Interviewer: A phenylalanine stands out at this site on the target, a putative restriction endonuclease domain-containing protein from a candidate division KSB1 bacterium. The binder is an antibody Fv.

Target: MAPDLAIEILSPSASFDKVMEKVEEYLPAGVKIVWLIISSTREVLACKPEGKHSVRDVLTAPELLPGFALPVQDIFAGVEAAPVSQ

Starting binder: VH: EVQLVESGGGLVKPGGSLKLSCAASGFTFSDYHMSWVRQSPEKRLEWVATINKRTSSKYYPDSVKGRFTISRDNAKNTLYLQMSSLRSDDTAIYYCTRNLEGTAAFDYWGQGTILTVSS VL: DIVVTQSPKFMSTSAGDRVSITCKARQDIYDFLNWYQQKPGQSPKLLIYRASTRHTGVPDRFTGSGSGTDFTLTISSVQSEDVADYFCQQDLSAPLTFGAGTKLELK

Backbone model:
Amino acid sequence: MAPDLAIEILSPSASFDKVMEKVEEYLPAGVKIVWLIISSTREVLACKPEGKHSVRDVLTAPELLPGFALPVQDIFAGVEAAPVSQ
Amino acid sequence: EVQLVESGGGLVKPGGSLKLSCAASGFTFSDYHMSWVRQSPEKRLEWVATINKRTSSKYYPDSVKGRFTISRDNAKNTLYLQMSSLRSDDTAIYYCTRNLEGTAAFDYWGQGTILTVSS
Amino acid sequence: DIVVTQSPKFMSTSAGDRVSITCKARQDIYDFLNWYQQKPGQSPKLLIYRASTRHTGVPDRFTGSGSGTDFTLTISSVQSEDVADYFCQQDLSAPLTFGAGTKLELK
């Protein structure tokens, strides 16, 4: 039932506790790779059962998406630095 | 009464390794994320590591990533910090901390254990 | 990294006075700010979380306020046991970061 890759775009107000909650939700359910798009720090947290790391340059998943490469800056290219809204 | 008791600190030369332990009591250990926070001789506080309550997912700042490993043994109510490739700027008091449920605030702190990294 | 900056660095006051310590974040952290007290020779203790919620056992004279980028810890009537270092800390995002601290002394 779990997808091989889960991608979650977190709102700017999603806290570190929410990040931990999402990792807890996806990995035990059998998802192989989780990409959390973290707008507040403009980074991607790539999570696998064996570990996780912050991706700052190029996002890849050769085990699931051979040849896919997405520069992290392109993920946020259409996302302006919003003024303080709340 | 929540109690966190650290041990394992000492004097280590640069490049050395050391493992810290934290014995927890007075709460259900497996229900909480746990963290290490250190305090430099200049009294600056720095978050060092967090470990998730269920999956043991681990989080670190860049300053220690690749050198430090947080781990836990829920059956023994014990938190660990394995440190390697130690540097003089790792010299600090290391506190075992519990994360407040629903936040990443540190609601209880141990007494701390002292690591000194010196030639 | 989300830097949080405290002011003042030092404060000398008289018992019974009202004292305020500020913490400014470089970006909107909503209400994800916590305050800690560290008395001489002791470990830090949590005072306030989520900007304004007092942790269990914290006296009413400690009040947290603010949101977004500007936060304040107020002690409405300073007691002798309040002599301590005070730290703010954001928990919106990793790395979790602390302010440099404010030392409160009595005259």

How do they meet?

Designer: Every structure and outcome here is a model's prediction, with nothing measured in a lab. Numbering runs sequentially along each chain, HC marks the heavy chain and LC the light, and unmarked residues are the target's. The phenylalanine, F16, lies against HC T50, HC Y59, LC A94 and LC L96. The light chain also covers the loop from P12 to S15, while CDR-H2 reaches helical E24 and strand residue K52.

Interviewer: How does H to Y at HC position 33 change affinity?

Designer: It probably lowers it sharply. The CDR-H1 histidine rests on M20, and with tyrosine the model finds no reliable binding arrangement. The larger ring may not fit there.

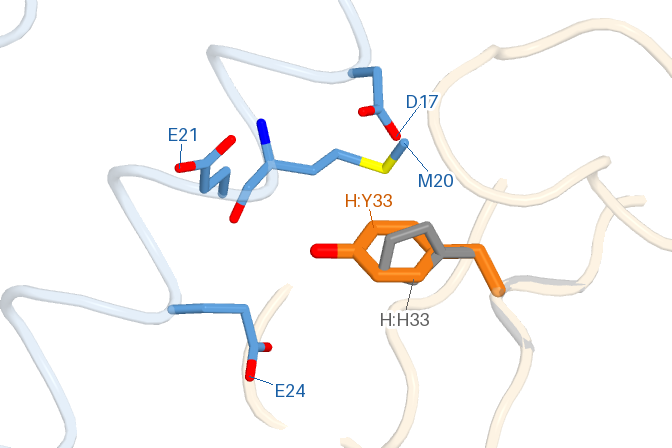
H to Y at HC position 33, overlaid on the earlier pose near M20 and E24, with the old side chain gray, the new orange and target residues blue. Here and below, any dashes link polar atoms that lie close in one sampled model; the description keeps to bonds found in a majority of the models.

Interviewer: Would G to D at HC position 102, D to W at LC position 28 and S to D at LC position 93 be a step backward?

Designer: Yes, predicted binding worsens greatly. The original residues only graze the target, at D17, V84 and the F16, S40 and T41 patch respectively, yet no convincing complex remains. An aspartate beside D17 might be repelled, though any of the changes could be responsible.

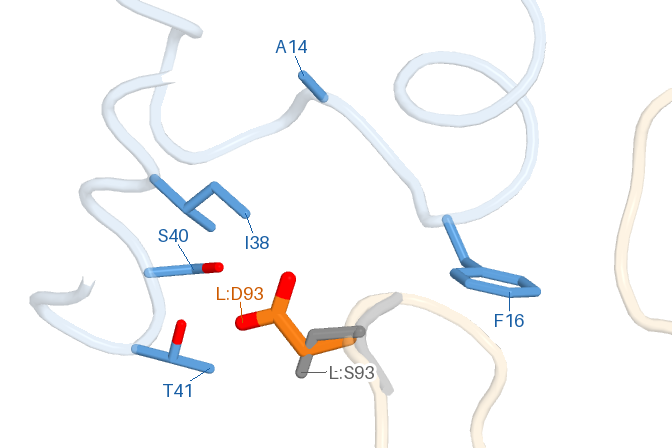
S to D at LC position 93, overlaid on the earlier pose near F16, S40 and T41.

Interviewer: Is T to D at HC position 50, with F to W at LC position 32 and L to A at LC position 92, an upgrade?

Designer: No, it's a large predicted downgrade. Those side chains originally lean on F16, S15 and S13 respectively, and the variant has no dependable pose. Burying a charge against F16 is one plausible cost.

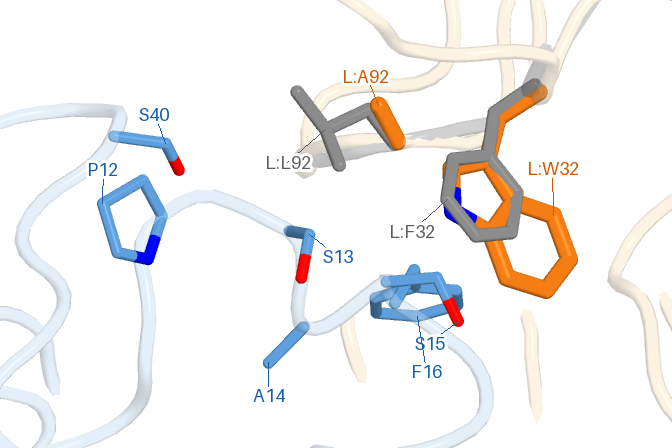
F to W at LC position 32 and L to A at LC position 92, overlaid on the earlier pose near S13, S15 and F16.

Interviewer: Weaker or stronger: T to V at HC position 50, S to L at HC position 57 and Y to L at LC position 30?

Designer: Much weaker, the model predicts. HC T50 touches F16, HC S57 skims V23 and K52, and LC Y30 covers P12 and S13. The variant's placement is too uncertain to show which replacement hurts.

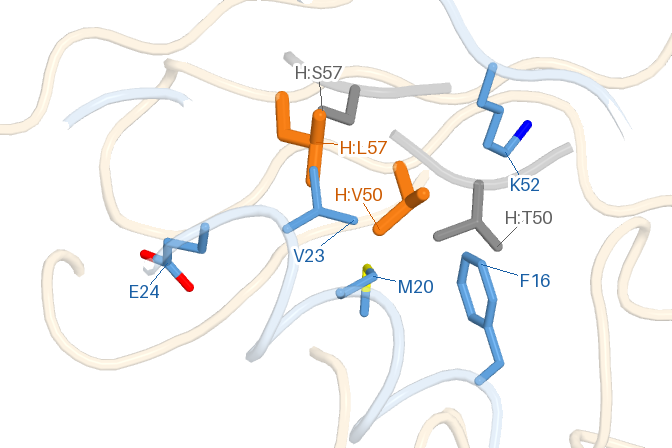
S to L at HC position 57 and T to V at HC position 50, with F16, M20, V23 and K52.

Interviewer: What are Y to L at HC position 59, G to N at HC position 102 and D to G at LC position 28 likely to do to binding?

Designer: Likely diminish it severely, leaving no trustworthy pose. HC Y59 spans F16, M20 and K52, while the other positions hardly engage, so losing that broad ring is a reasonable suspect.

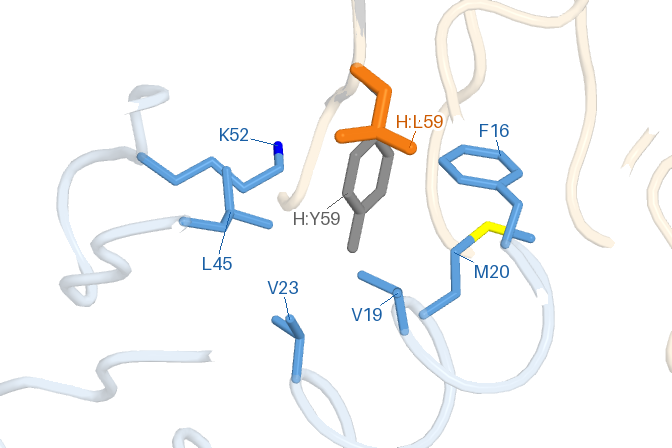
Y to L at HC position 59, overlaid on the earlier pose near F16, M20 and K52.

Interviewer: How does L to K at LC position 92 change affinity?

Designer: It probably raises it, and this variant becomes the current lead. Like leucine, the CDR-L3 lysine rests on S13 and makes a backbone-to-backbone hydrogen bond with F16. It adds hydrogen bonds to the backbone of P12 and A14. Exposed loop carbonyls suit a flexible side chain ending in an amine, which likely explains the gain.

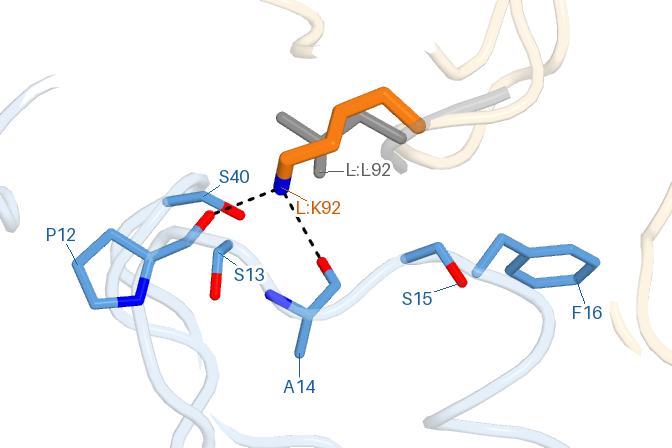
L to K at LC position 92, with P12, S13, A14 and F16.

Interviewer: Would S to Y at LC position 93 be a step backward?

Designer: No, the prediction is more like standing still. Tyrosine settles against S40 and T41, which serine only brushes, but the added contact brings no clear benefit. The current lead keeps serine.

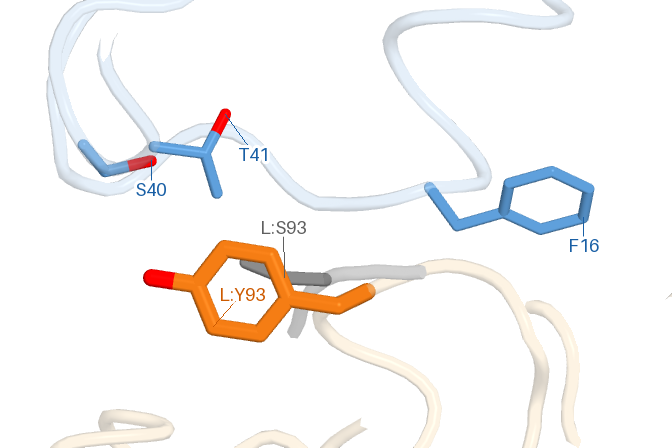
S to Y at LC position 93, with F16, S40 and T41.

Interviewer: Is N to H at HC position 52, G to Y at HC position 102 and K to L at LC position 92 an upgrade on the current lead?

Designer: No, it's a steep predicted downgrade, with no credible pose. Leucine cannot make the lysine's loop bonds, but the starting design docks with leucine. That suggests trouble from a new ring too, either replacing HC N52's hydrogen bond to E24 or crowding D17.

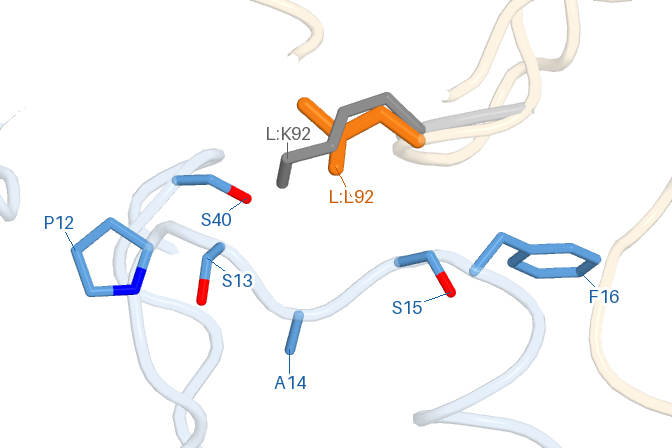
K to L at LC position 92, overlaid on the earlier pose near P12, S13 and A14.

Interviewer: Weaker or stronger: R to Y at HC position 54, Y to N at HC position 59 and T to N at HC position 103?

Designer: Far weaker in the prediction, which settles on no clear complex. In the current lead, HC R54 makes a backbone hydrogen bond with E24 and HC T103 skirts D17 and M20. Asparagine may be too short to replace HC Y59 across F16, M20 and K52, but that change isn't isolated.

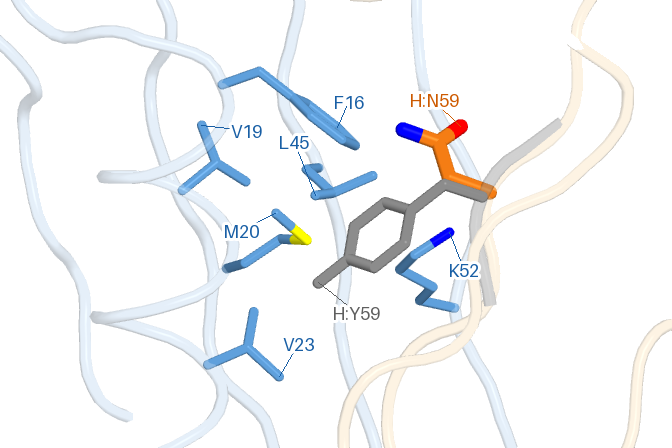
Y to N at HC position 59, overlaid on the earlier pose near F16, M20 and K52.

Interviewer: What are N to G at HC position 52, S to T at LC position 93 and A to P at LC position 94 likely to do?

Designer: Likely enhance binding, so all are carried into the current lead. Glycine gives up asparagine's hydrogen bond to E24, while HC R54 gains contact with P28 and HC T50 with M20. LC T93 has no lasting contact, and LC P94 meets F16 as alanine does. Glycine may let CDR-H2 resettle, or proline may stiffen CDR-L3, but the credit is shared.

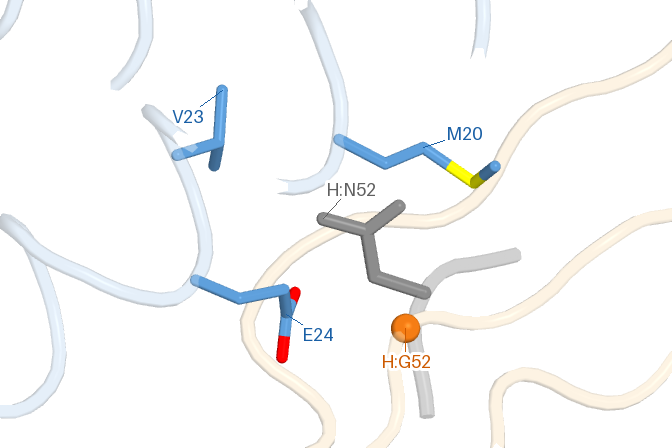
N to G at HC position 52, with M20, V23 and E24.

Interviewer: How do T to I at HC position 55, Y to Q at HC position 59 and F to L at LC position 32 change affinity?

Designer: They probably leave it about unchanged, so none is kept. Isoleucine preserves the backbone bond with E24, and leucine still touches S15. Glutamine loses M20 but reaches F16 and K52 and hydrogen bonds to the latter, which may compensate.

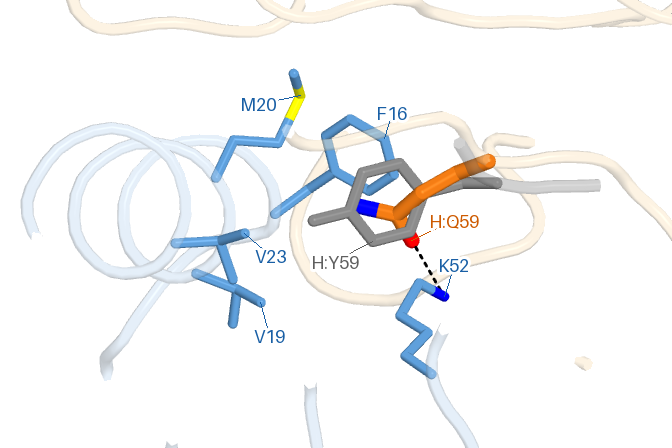
Y to Q at HC position 59, with F16, M20 and K52.

Interviewer: Would G to R at HC position 102, K to D at LC position 92 and L to M at LC position 96 be a step backward?

Designer: Yes, modelled binding worsens drastically and the pose becomes unreliable. Aspartate cannot donate the lysine's hydrogen bonds to P12 and A14. Arginine near D17 or altered packing where LC L96 meets F16 could also contribute.

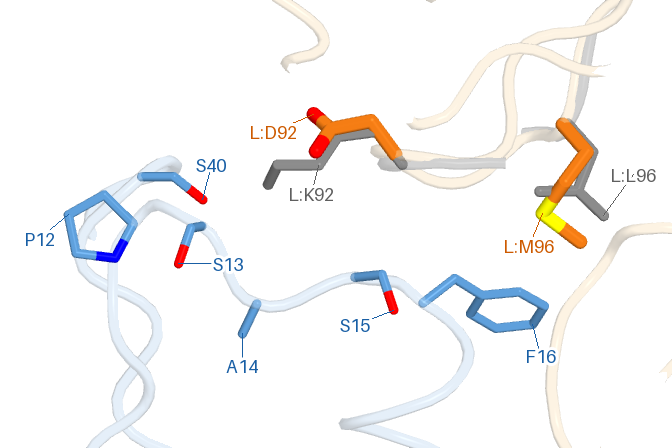
K to D at LC position 92 and L to M at LC position 96, overlaid on the earlier pose near P12, A14 and F16.

Interviewer: Is Y to M at HC position 59 an upgrade?

Designer: No, it's a predicted downgrade. Methionine holds on to F16 but loses M20 and K52. Since the glutamine variant retains K52 and holds level, reaching that strand may matter more than hydrophobicity alone.

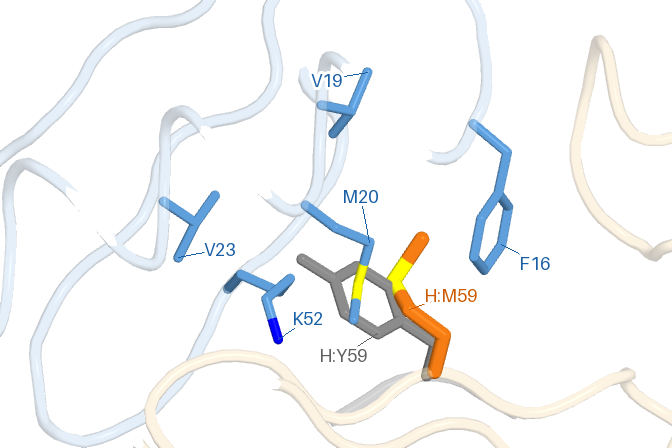
Y to M at HC position 59, with F16, M20 and K52.

Interviewer: Weaker or stronger: S to F at HC position 56, Y to N at LC position 30 and D to W at LC position 91?

Designer: Weaker, by prediction. In the current lead, HC S56 nestles against E24, L27 and P28, with a backbone bond to E24, whereas phenylalanine scarcely reaches E24. Asparagine keeps S13 but drops P12. Tryptophan adds packing on S15 and D17 and a backbone bond with F16, apparently too little to offset the losses.

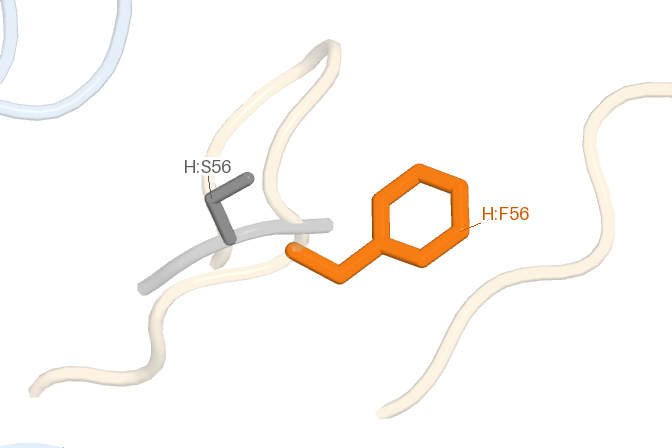
S to F at HC position 56, with the old binder overlaid on the new pose and no target residue near enough to draw.

Interviewer: What are H to V at HC position 33, G to R at HC position 52 and S to R at HC position 56 likely to do?

Designer: Likely diminish binding a great deal. HC R52 forms salt bridges with D17 and E24, but HC V33 lets go of M20 and HC R56 loses the serine's hold on the helix. HC R54 also leaves P28. Attractive charge pairs seem unable to make up for the lost fit.

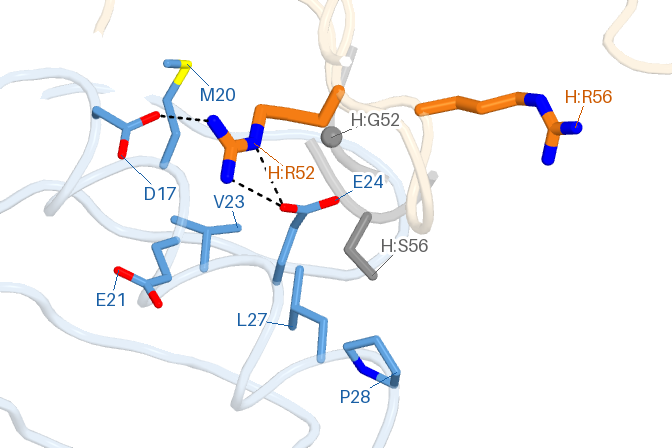
G to R at HC position 52 and S to R at HC position 56, with D17, E24, L27 and P28.

Interviewer: How do S to M at HC position 57, G to S at HC position 102 and T to V at HC position 103 change affinity?

Designer: They probably raise it, and all join the current lead. HC M57 gives up serine's hydrogen bonds to E24 and stretches across V23, G51 and K52, where a flexible nonpolar chain plausibly fits between helix and strand. HC S56 loses contacts as HC K53 picks up E24 and HC T55 picks up V23. The CDR-H3 changes still only skim D17, but their contribution can't be excluded.

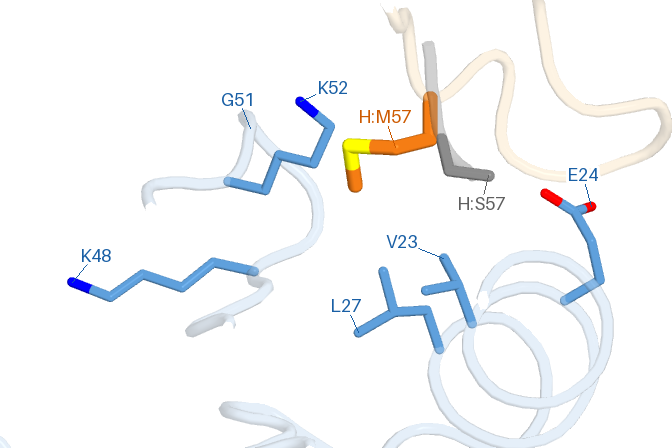
S to M at HC position 57, with V23, E24, G51 and K52.

Interviewer: Would A to T at HC position 104, F to S at LC position 32 and K to D at LC position 92 be a step backward?

Designer: Yes, predicted binding worsens. Threonine adds M20 to alanine's F16 contact, but serine nearly loses S15. Aspartate keeps only the backbone bond with F16, so the loosened grip on the target loop probably outweighs the gain.

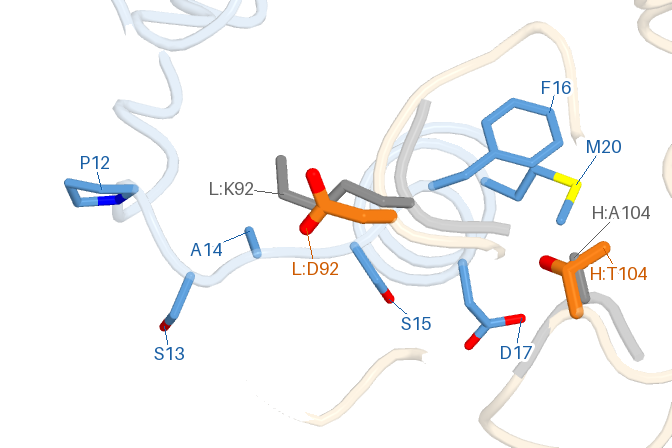
K to D at LC position 92 and A to T at HC position 104, with P12, A14, F16 and M20.

Interviewer: Which design comes out best overall?

Designer: The one combining HC G52, HC M57, HC S102 and HC V103 with LC K92, LC T93 and LC P94. It is predicted to bind far better than the start, with a confidently modelled interface.

Its sequence: VH: EVQLVESGGGLVKPGGSLKLSCAASGFTFSDYHMSWVRQSPEKRLEWVATIGKRTSMKYYPDSVKGRFTISRDNAKNTLYLQMSSLRSDDTAIYYCTRNLESVAAFDYWGQGTILTVSS VL: DIVVTQSPKFMSTSAGDRVSITCKARQDIYDFLNWYQQKPGQSPKLLIYRASTRHTGVPDRFTGSGSGTDFTLTISSVQSEDVADYFCQQDKTPPLTFGAGTKLELK

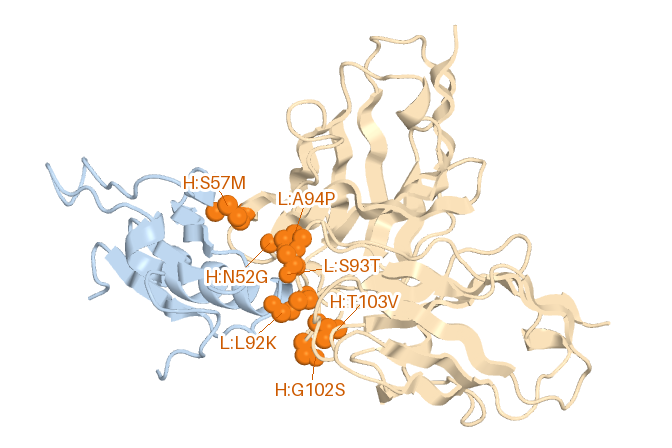
The final complex, with the target pale blue, the binder pale orange and side chains that differ from the start as orange spheres.

Interviewer: What does this target want from a binder?

Designer: The predictions favor enclosing F16 with HC Y59, HC A104, LC P94 and LC L96, while LC D91 and LC K92 bond to its backbone. The clearest single gain is lysine at LC position 92, donating hydrogen bonds to the P12 and A14 backbone, with LC Y30 and LC F32 covering the same loop.

On the heavy chain, they favor histidine at position 33 against M20, CDR-H2 hydrogen bonds to E24, and a side chain at position 59 that reaches both F16 and K52. Glycine at HC position 52 and methionine at HC position 57 look useful, though each arrives with other changes.

They disfavor tyrosine at HC position 33 and methionine at HC position 59. On evidence from combined changes only, they also argue against aspartate at LC position 92 and bulky residues at HC positions 52, 56 and 102.